The starting design is a nanobody directed at a GntR family transcriptional regulator from Bacillota, and it sits against a largely helical face of that protein.

Target sequence: MNIFLSNLSGKSLYEQIYEQIKQQILEGTLSAGAALPTIRGLAKDLKISVITTARAYSDLERDGFIYSVVGKGSFVSERNQEFVSRQNRSEMRENIQKAVQIARRMNMTRQDFREFVEEVAEGEQWKD

Starting nanobody: EVQLVESGGGLVQAGGSLRLSCVASGITGDLDLAAWYRQPPGNERDWVATIDGDSAKYADSVKGRFTVSRDNAKNTLYLQMNSLEPEDTATYYCWDADNGIWGQGTLVTVSS

Residues are numbered sequentially along each chain, without an antibody numbering scheme. All structures and binding effects described here come from computation rather than experiment.

In CDR1, the binder's Asp32 forms a salt bridge with target Arg40, and Leu33 rests on target Ile39, Val50 and Ala54. CDR2 gathers around target Ile51, while CDR3 reaches target Ser58, Glu61 and Val70. Framework residues meet target Arg55, Ser58, Asp59 and Arg62. Each design mutates the nanobody and is compared with the parent, the best design up to that point.

The CDR3 mutations p.Asn99Tyr/p.Gly100Asn put the first design far behind in the prediction. In the parent, Asn99 lies against target Val70, and Gly100 grazes target Glu61 and Ser68. The variant cannot be placed with confidence, so neither new side chain has contacts to interpret.

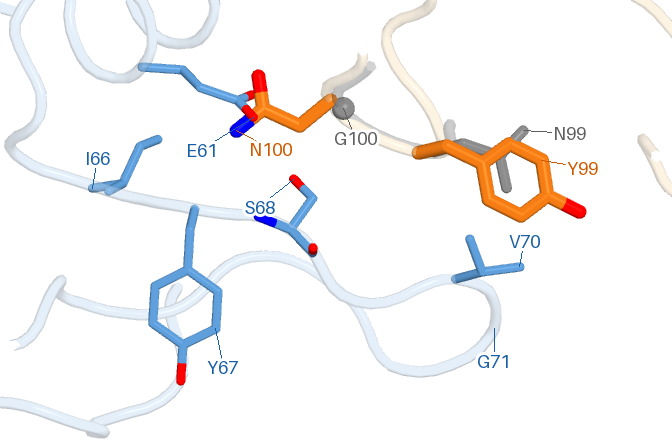
The p.Asn99Tyr/p.Gly100Asn variant is overlaid on the parent's pose near target Glu61, Ser68 and Val70, with old side chains gray, new ones orange and target residues blue. These views use one predicted model apiece and draw its polar contacts as dashes; the text follows the consensus of the predictions, so the two can differ.

With p.Thr50Phe in CDR2, predicted binding is essentially unchanged. Threonine touches only target Ile51, whereas the ring extends to Ala54 and Arg55. Losses elsewhere, including the hydrogen bond from binder Tyr37 to target Asp59, may offset the broader contact. The parent stays.

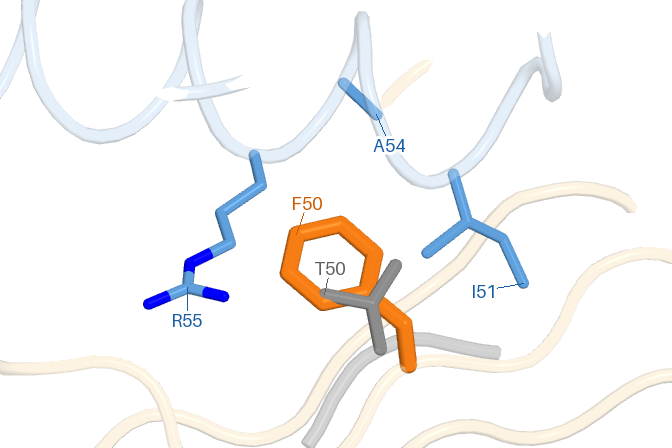
The p.Thr50Phe mutation is shown with target Ile51, Ala54 and Arg55.

Combining CDR2 and CDR3 mutations as p.Thr50Phe/p.Trp95His improves predicted binding. Phe50 now spans target Ile51, Ala54, Arg55 and Ser58. Trp95 lay against target Ser58 and hydrogen-bonded to Glu61, while the smaller histidine bonds to Ser58 itself. Since Phe50 alone made little difference, histidine appears to matter, perhaps by leaving the ring room to settle. This design becomes the parent.

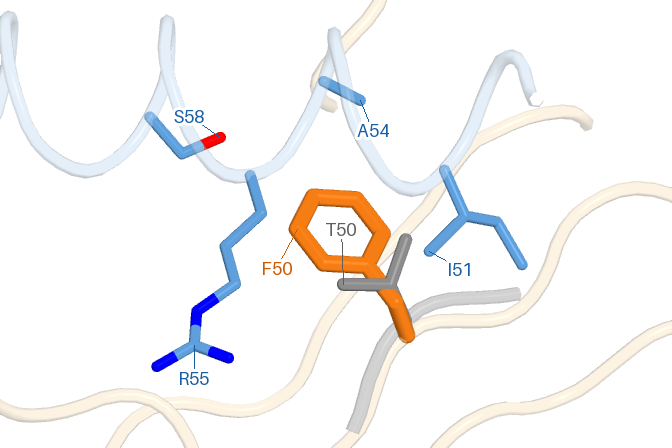
Here p.Thr50Phe appears against target Ile51, Ala54, Arg55 and Ser58.

For p.Lys57Arg/p.Gly100Val, predicted affinity falls sharply. Arginine keeps lysine's CDR2 contact with target Ile51, and valine fits against target Ser68. Binder Leu33, however, loses target Ile39 and Ala54. The pose may have shifted, though either mutation could be responsible.

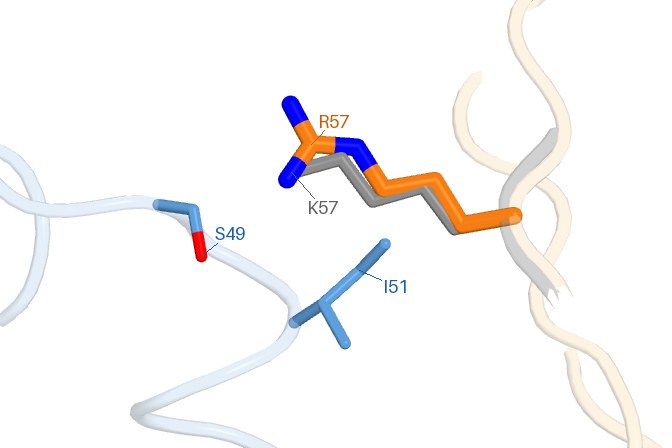
The p.Lys57Arg site is drawn near target Ser49 and Ile51, with the parent overlaid on the new pose.

The CDR2 design p.Phe50Val/p.Ser55Thr is much less likely to bind, by the model. Thr55 makes firmer contact with target Ile51 than serine did, but Val50 holds only Ile51, giving up Ala54, Arg55 and Ser58. Loss of the ring's reach is a plausible cause.

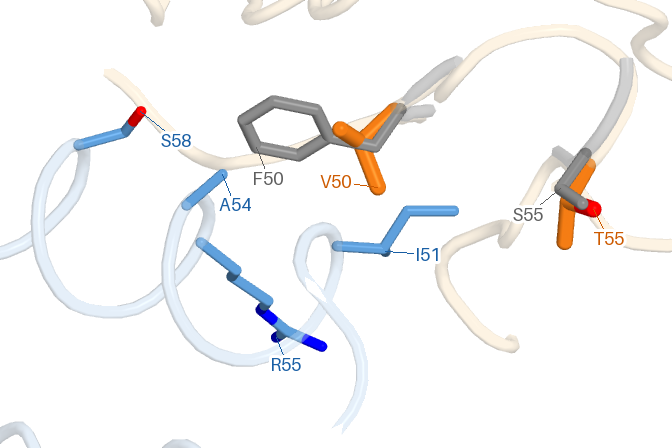
The p.Phe50Val/p.Ser55Thr mutations are shown beside target Ile51, Ala54, Arg55 and Ser58.

Introducing p.Asp32Tyr/p.His95Val is expected to hurt badly. The mutations remove the carboxylate that pairs with target Arg40 and the imidazole that bonds to target Ser58. No reliable pose emerges, and the two losses cannot be weighed separately.

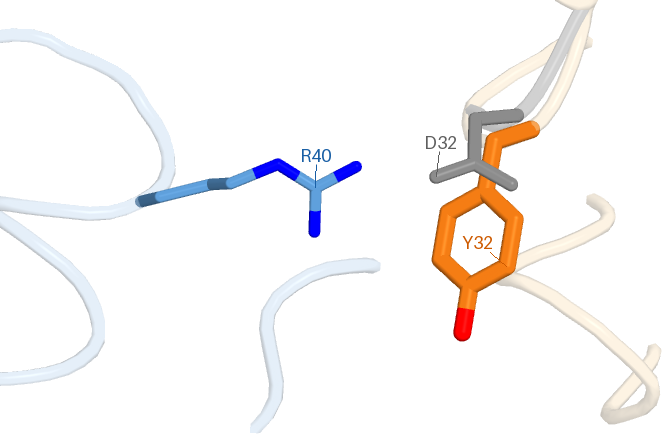
The p.Asp32Tyr mutation is superimposed on the parent's pose next to target Arg40.

With p.Asp52Leu/p.Gly100Leu, predicted affinity rises. In CDR2, Leu52 gives up a salt bridge to target Arg40 but keeps contact with Val50 and Ile51, which are natural partners for a nonpolar side chain. Binder Asp32 and Asp98 still pair with that arginine. Where glycine hardly reached the target, Leu100 covers Tyr57, Ser58, Glu61, Ile66 and Ser68, and the backbone of binder Asn99 gains a hydrogen bond to Ser68. Filling this space probably helps, although neither leucine is tested alone. Both pass into the new parent.

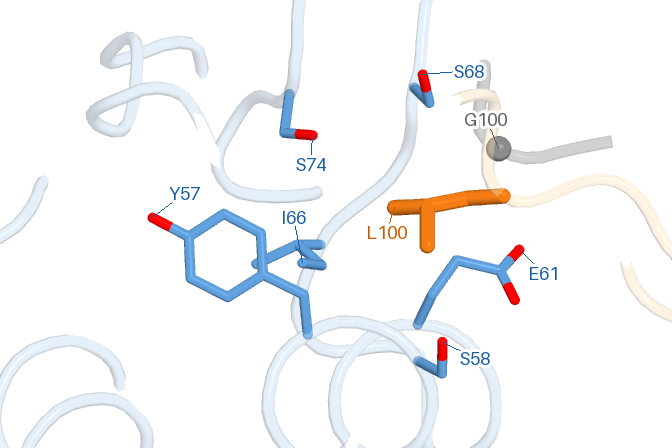
The p.Gly100Leu mutation is shown among target Tyr57, Ser58, Glu61, Ile66 and Ser68.

The design carrying p.Leu33Val/p.His95Tyr comes out far behind in the prediction. Leu33 had touched target Val50 and Ala54, and His95 had bonded to target Ser58. Valine may be too short or tyrosine too long, but the modelled pose is too uncertain to tell.

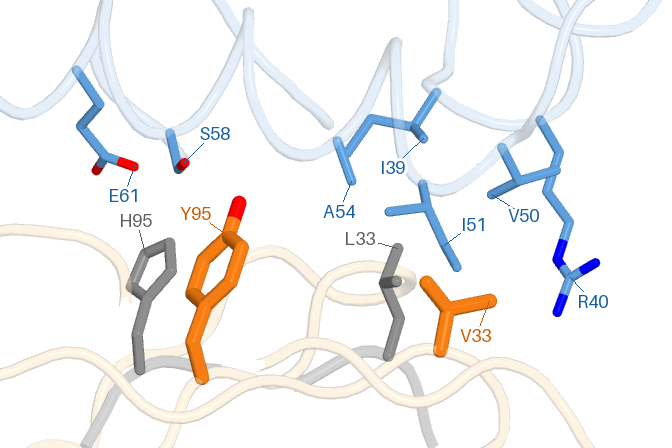
The p.Leu33Val/p.His95Tyr mutations appear with target Val50, Ala54, Ser58 and neighboring residues.

On its own, p.Asn99Leu reduces predicted binding. Asn99 lay against target Val70 and made a backbone hydrogen bond to Ser68. Leucine only skims Val70 and Gly71, the backbone bond disappears, and binder His95 lets go of target Ser58. Because leucine has the same backbone groups, the effect is probably indirect, through the shape of CDR3.

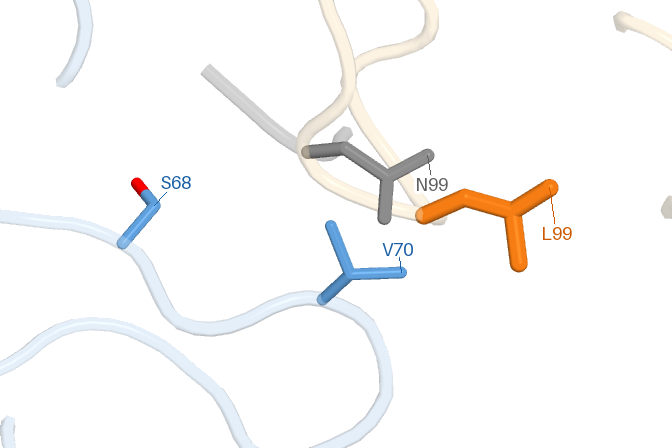
The p.Asn99Leu mutation is drawn next to target Ser68 and Val70.

The single CDR1 mutation p.Leu33Trp brings a steep fall in predicted affinity. Leucine fits against target Val50 and Ala54, while the tryptophan variant finds no dependable placement. The indole may be too bulky for this spot, however hydrophobic it is.

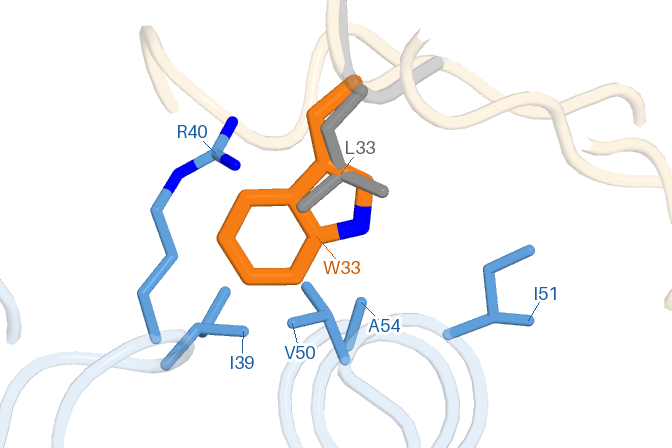
The p.Leu33Trp variant is laid over the parent's pose near target Ile39, Val50 and Ala54.

By the model, p.Phe50Val/p.Ile101Gln makes binding far less likely. Ile101 in CDR3 only brushed target Val70, whereas Phe50 covered target Ile51, Ala54 and Arg55. The pose is unresolved, but suspicion again falls on removal of the ring.

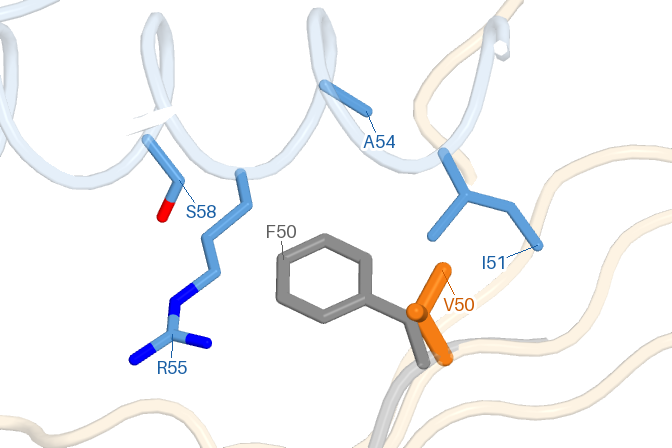
The p.Phe50Val mutation is shown with target Ile51, Ala54, Arg55 and Ser58.

Tested alone, p.Ser55Thr leaves predicted binding about the same, and the parent is kept. Both side chains sit at the fringe of target Ile51. This suggests that the earlier setback with Thr55 came mainly from the accompanying Val50.

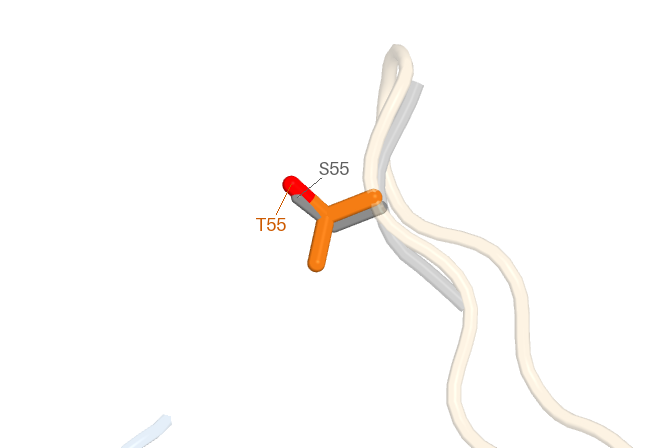
The p.Ser55Thr mutation is shown with no target residue near enough to draw.

The CDR2 pair p.Phe50Pro/p.Leu52Glu comes out behind in the prediction. Glu52 restores a salt bridge to target Arg40 and still touches Val50 and Ile51. Pro50 keeps target Ile51 but loses Ala54 and Arg55, and the new charge pair apparently cannot make up for that.

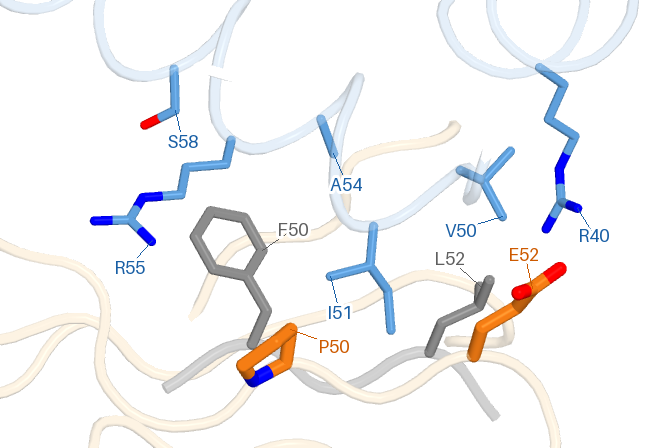
The p.Phe50Pro/p.Leu52Glu mutations are drawn with target Arg40, Val50, Ile51, Ala54 and Arg55.

Predicted binding is greatly reduced by p.Asp32Thr/p.Leu100Asn. Threonine lacks the charge to pair with target Arg40, and asparagine puts a polar amide where leucine met target Tyr57 and Ile66. Either could be costly, and there is no trustworthy pose to distinguish them.

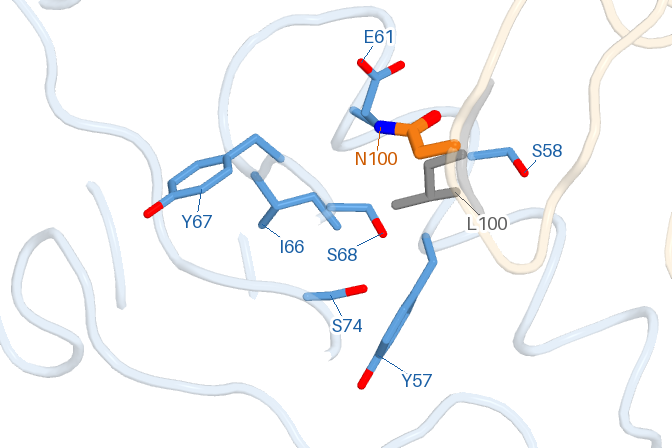
The p.Leu100Asn mutation is overlaid on the parent's pose among target Tyr57, Glu61, Ile66 and Ser68.

In CDR3, p.Asn99Arg/p.Leu100Val is expected to hurt considerably. Arg99 loses the backbone bond to target Ser68 and scarcely reaches Val70. Val100 retains only Ser68 from the patch that leucine covered, which suggests that a nonpolar side chain here also needs length.

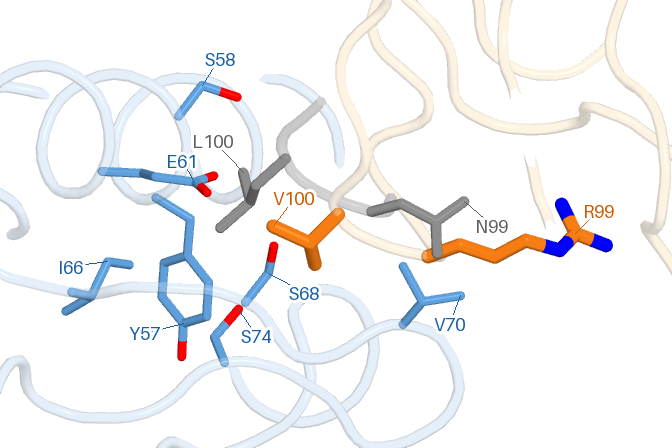
The p.Asn99Arg/p.Leu100Val mutations appear beside target Tyr57, Ile66, Ser68 and Val70.

The charge reversal p.Lys57Asp puts its design ahead in the prediction. Aspartate touches target Ile51 just as lysine did, so local contacts do not explain the gain. Elsewhere, framework Glu44 acquires a salt bridge with target Arg62. A more negative binder may suit the arginines on this face, though the face also carries acidic residues. Asp57 is carried forward.

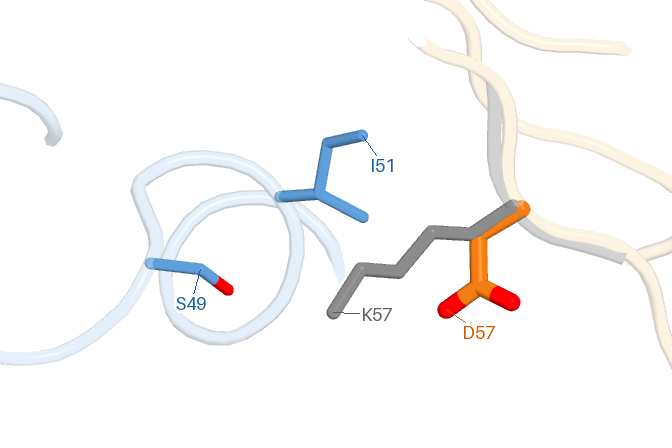
The p.Lys57Asp mutation is shown near target Ser49 and Ile51.

With p.Phe50Thr/p.Ala97Ile, predicted affinity drops a long way. In CDR3, isoleucine presses against target Ala54, which alanine only grazed. Thr50 retreats to target Ile51 alone, binder Leu33 loses target Ala54, and framework Arg45 loses its backbone bond to target Arg62. The missing ring, crowding by isoleucine, or both may be responsible.

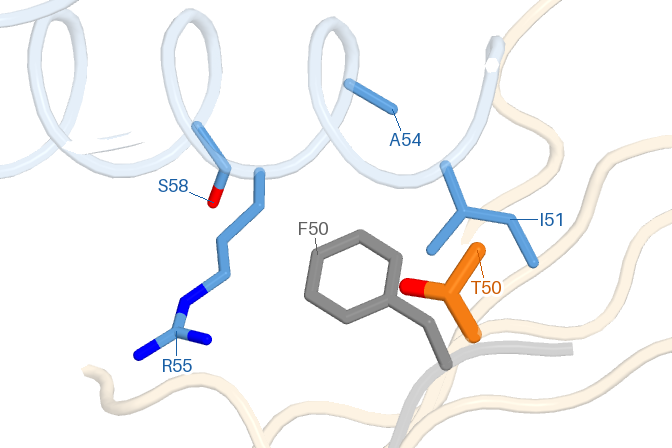
The p.Phe50Thr mutation is drawn with target Ile51, Ala54, Arg55 and Ser58.

The best design overall carries p.Thr50Phe/p.Asp52Leu/p.Lys57Asp/p.Trp95His/p.Gly100Leu. It comes out far ahead of the starting nanobody in the prediction, with moderate confidence in the modelled interface.

Final nanobody: EVQLVESGGGLVQAGGSLRLSCVASGITGDLDLAAWYRQPPGNERDWVAFILGDSADYADSVKGRFTVSRDNAKNTLYLQMNSLEPEDTATYYCHDADNLIWGQGTLVTVSS

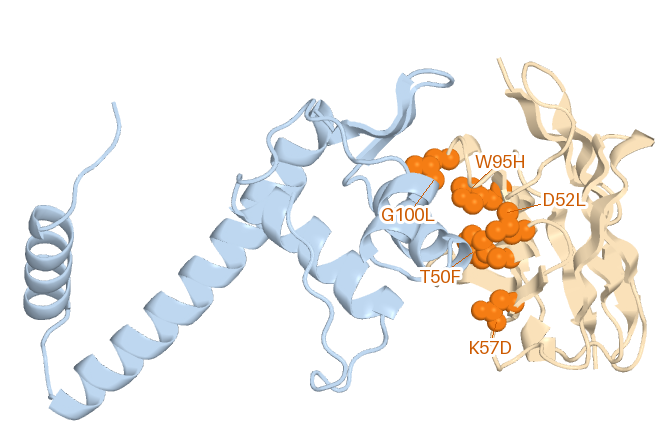
The final complex shows the target in pale blue and the binder in pale orange, with side chains that differ from the start as orange spheres.

Against this target, the predictions favor nonpolar coverage of two patches. At target Val50, Ile51, Ala54 and the adjoining Arg55, the preferred binder offers an aromatic ring at position 50, flanked by leucines at 33 and 52. At target Tyr57, Ile66 and Ser68, it offers a side chain with leucine's reach at position 100.

Around these patches, the predictions favor polar partners: binder His95 for target Ser58, Asn99 beside target Ser68 and Val70, and Asp32 and Asp98 for target Arg40. Aspartate is preferred to lysine at binder position 57, and the framework supplies the contacts with target Arg62. Position 55 accepts serine or threonine.

The clearest mutations to avoid are tryptophan at binder position 33 and leucine at 99. Designs that shrink Phe50, replace Asp32 or His95, or put valine or asparagine at 100 also consistently fall behind in the prediction, although that evidence comes from paired mutations.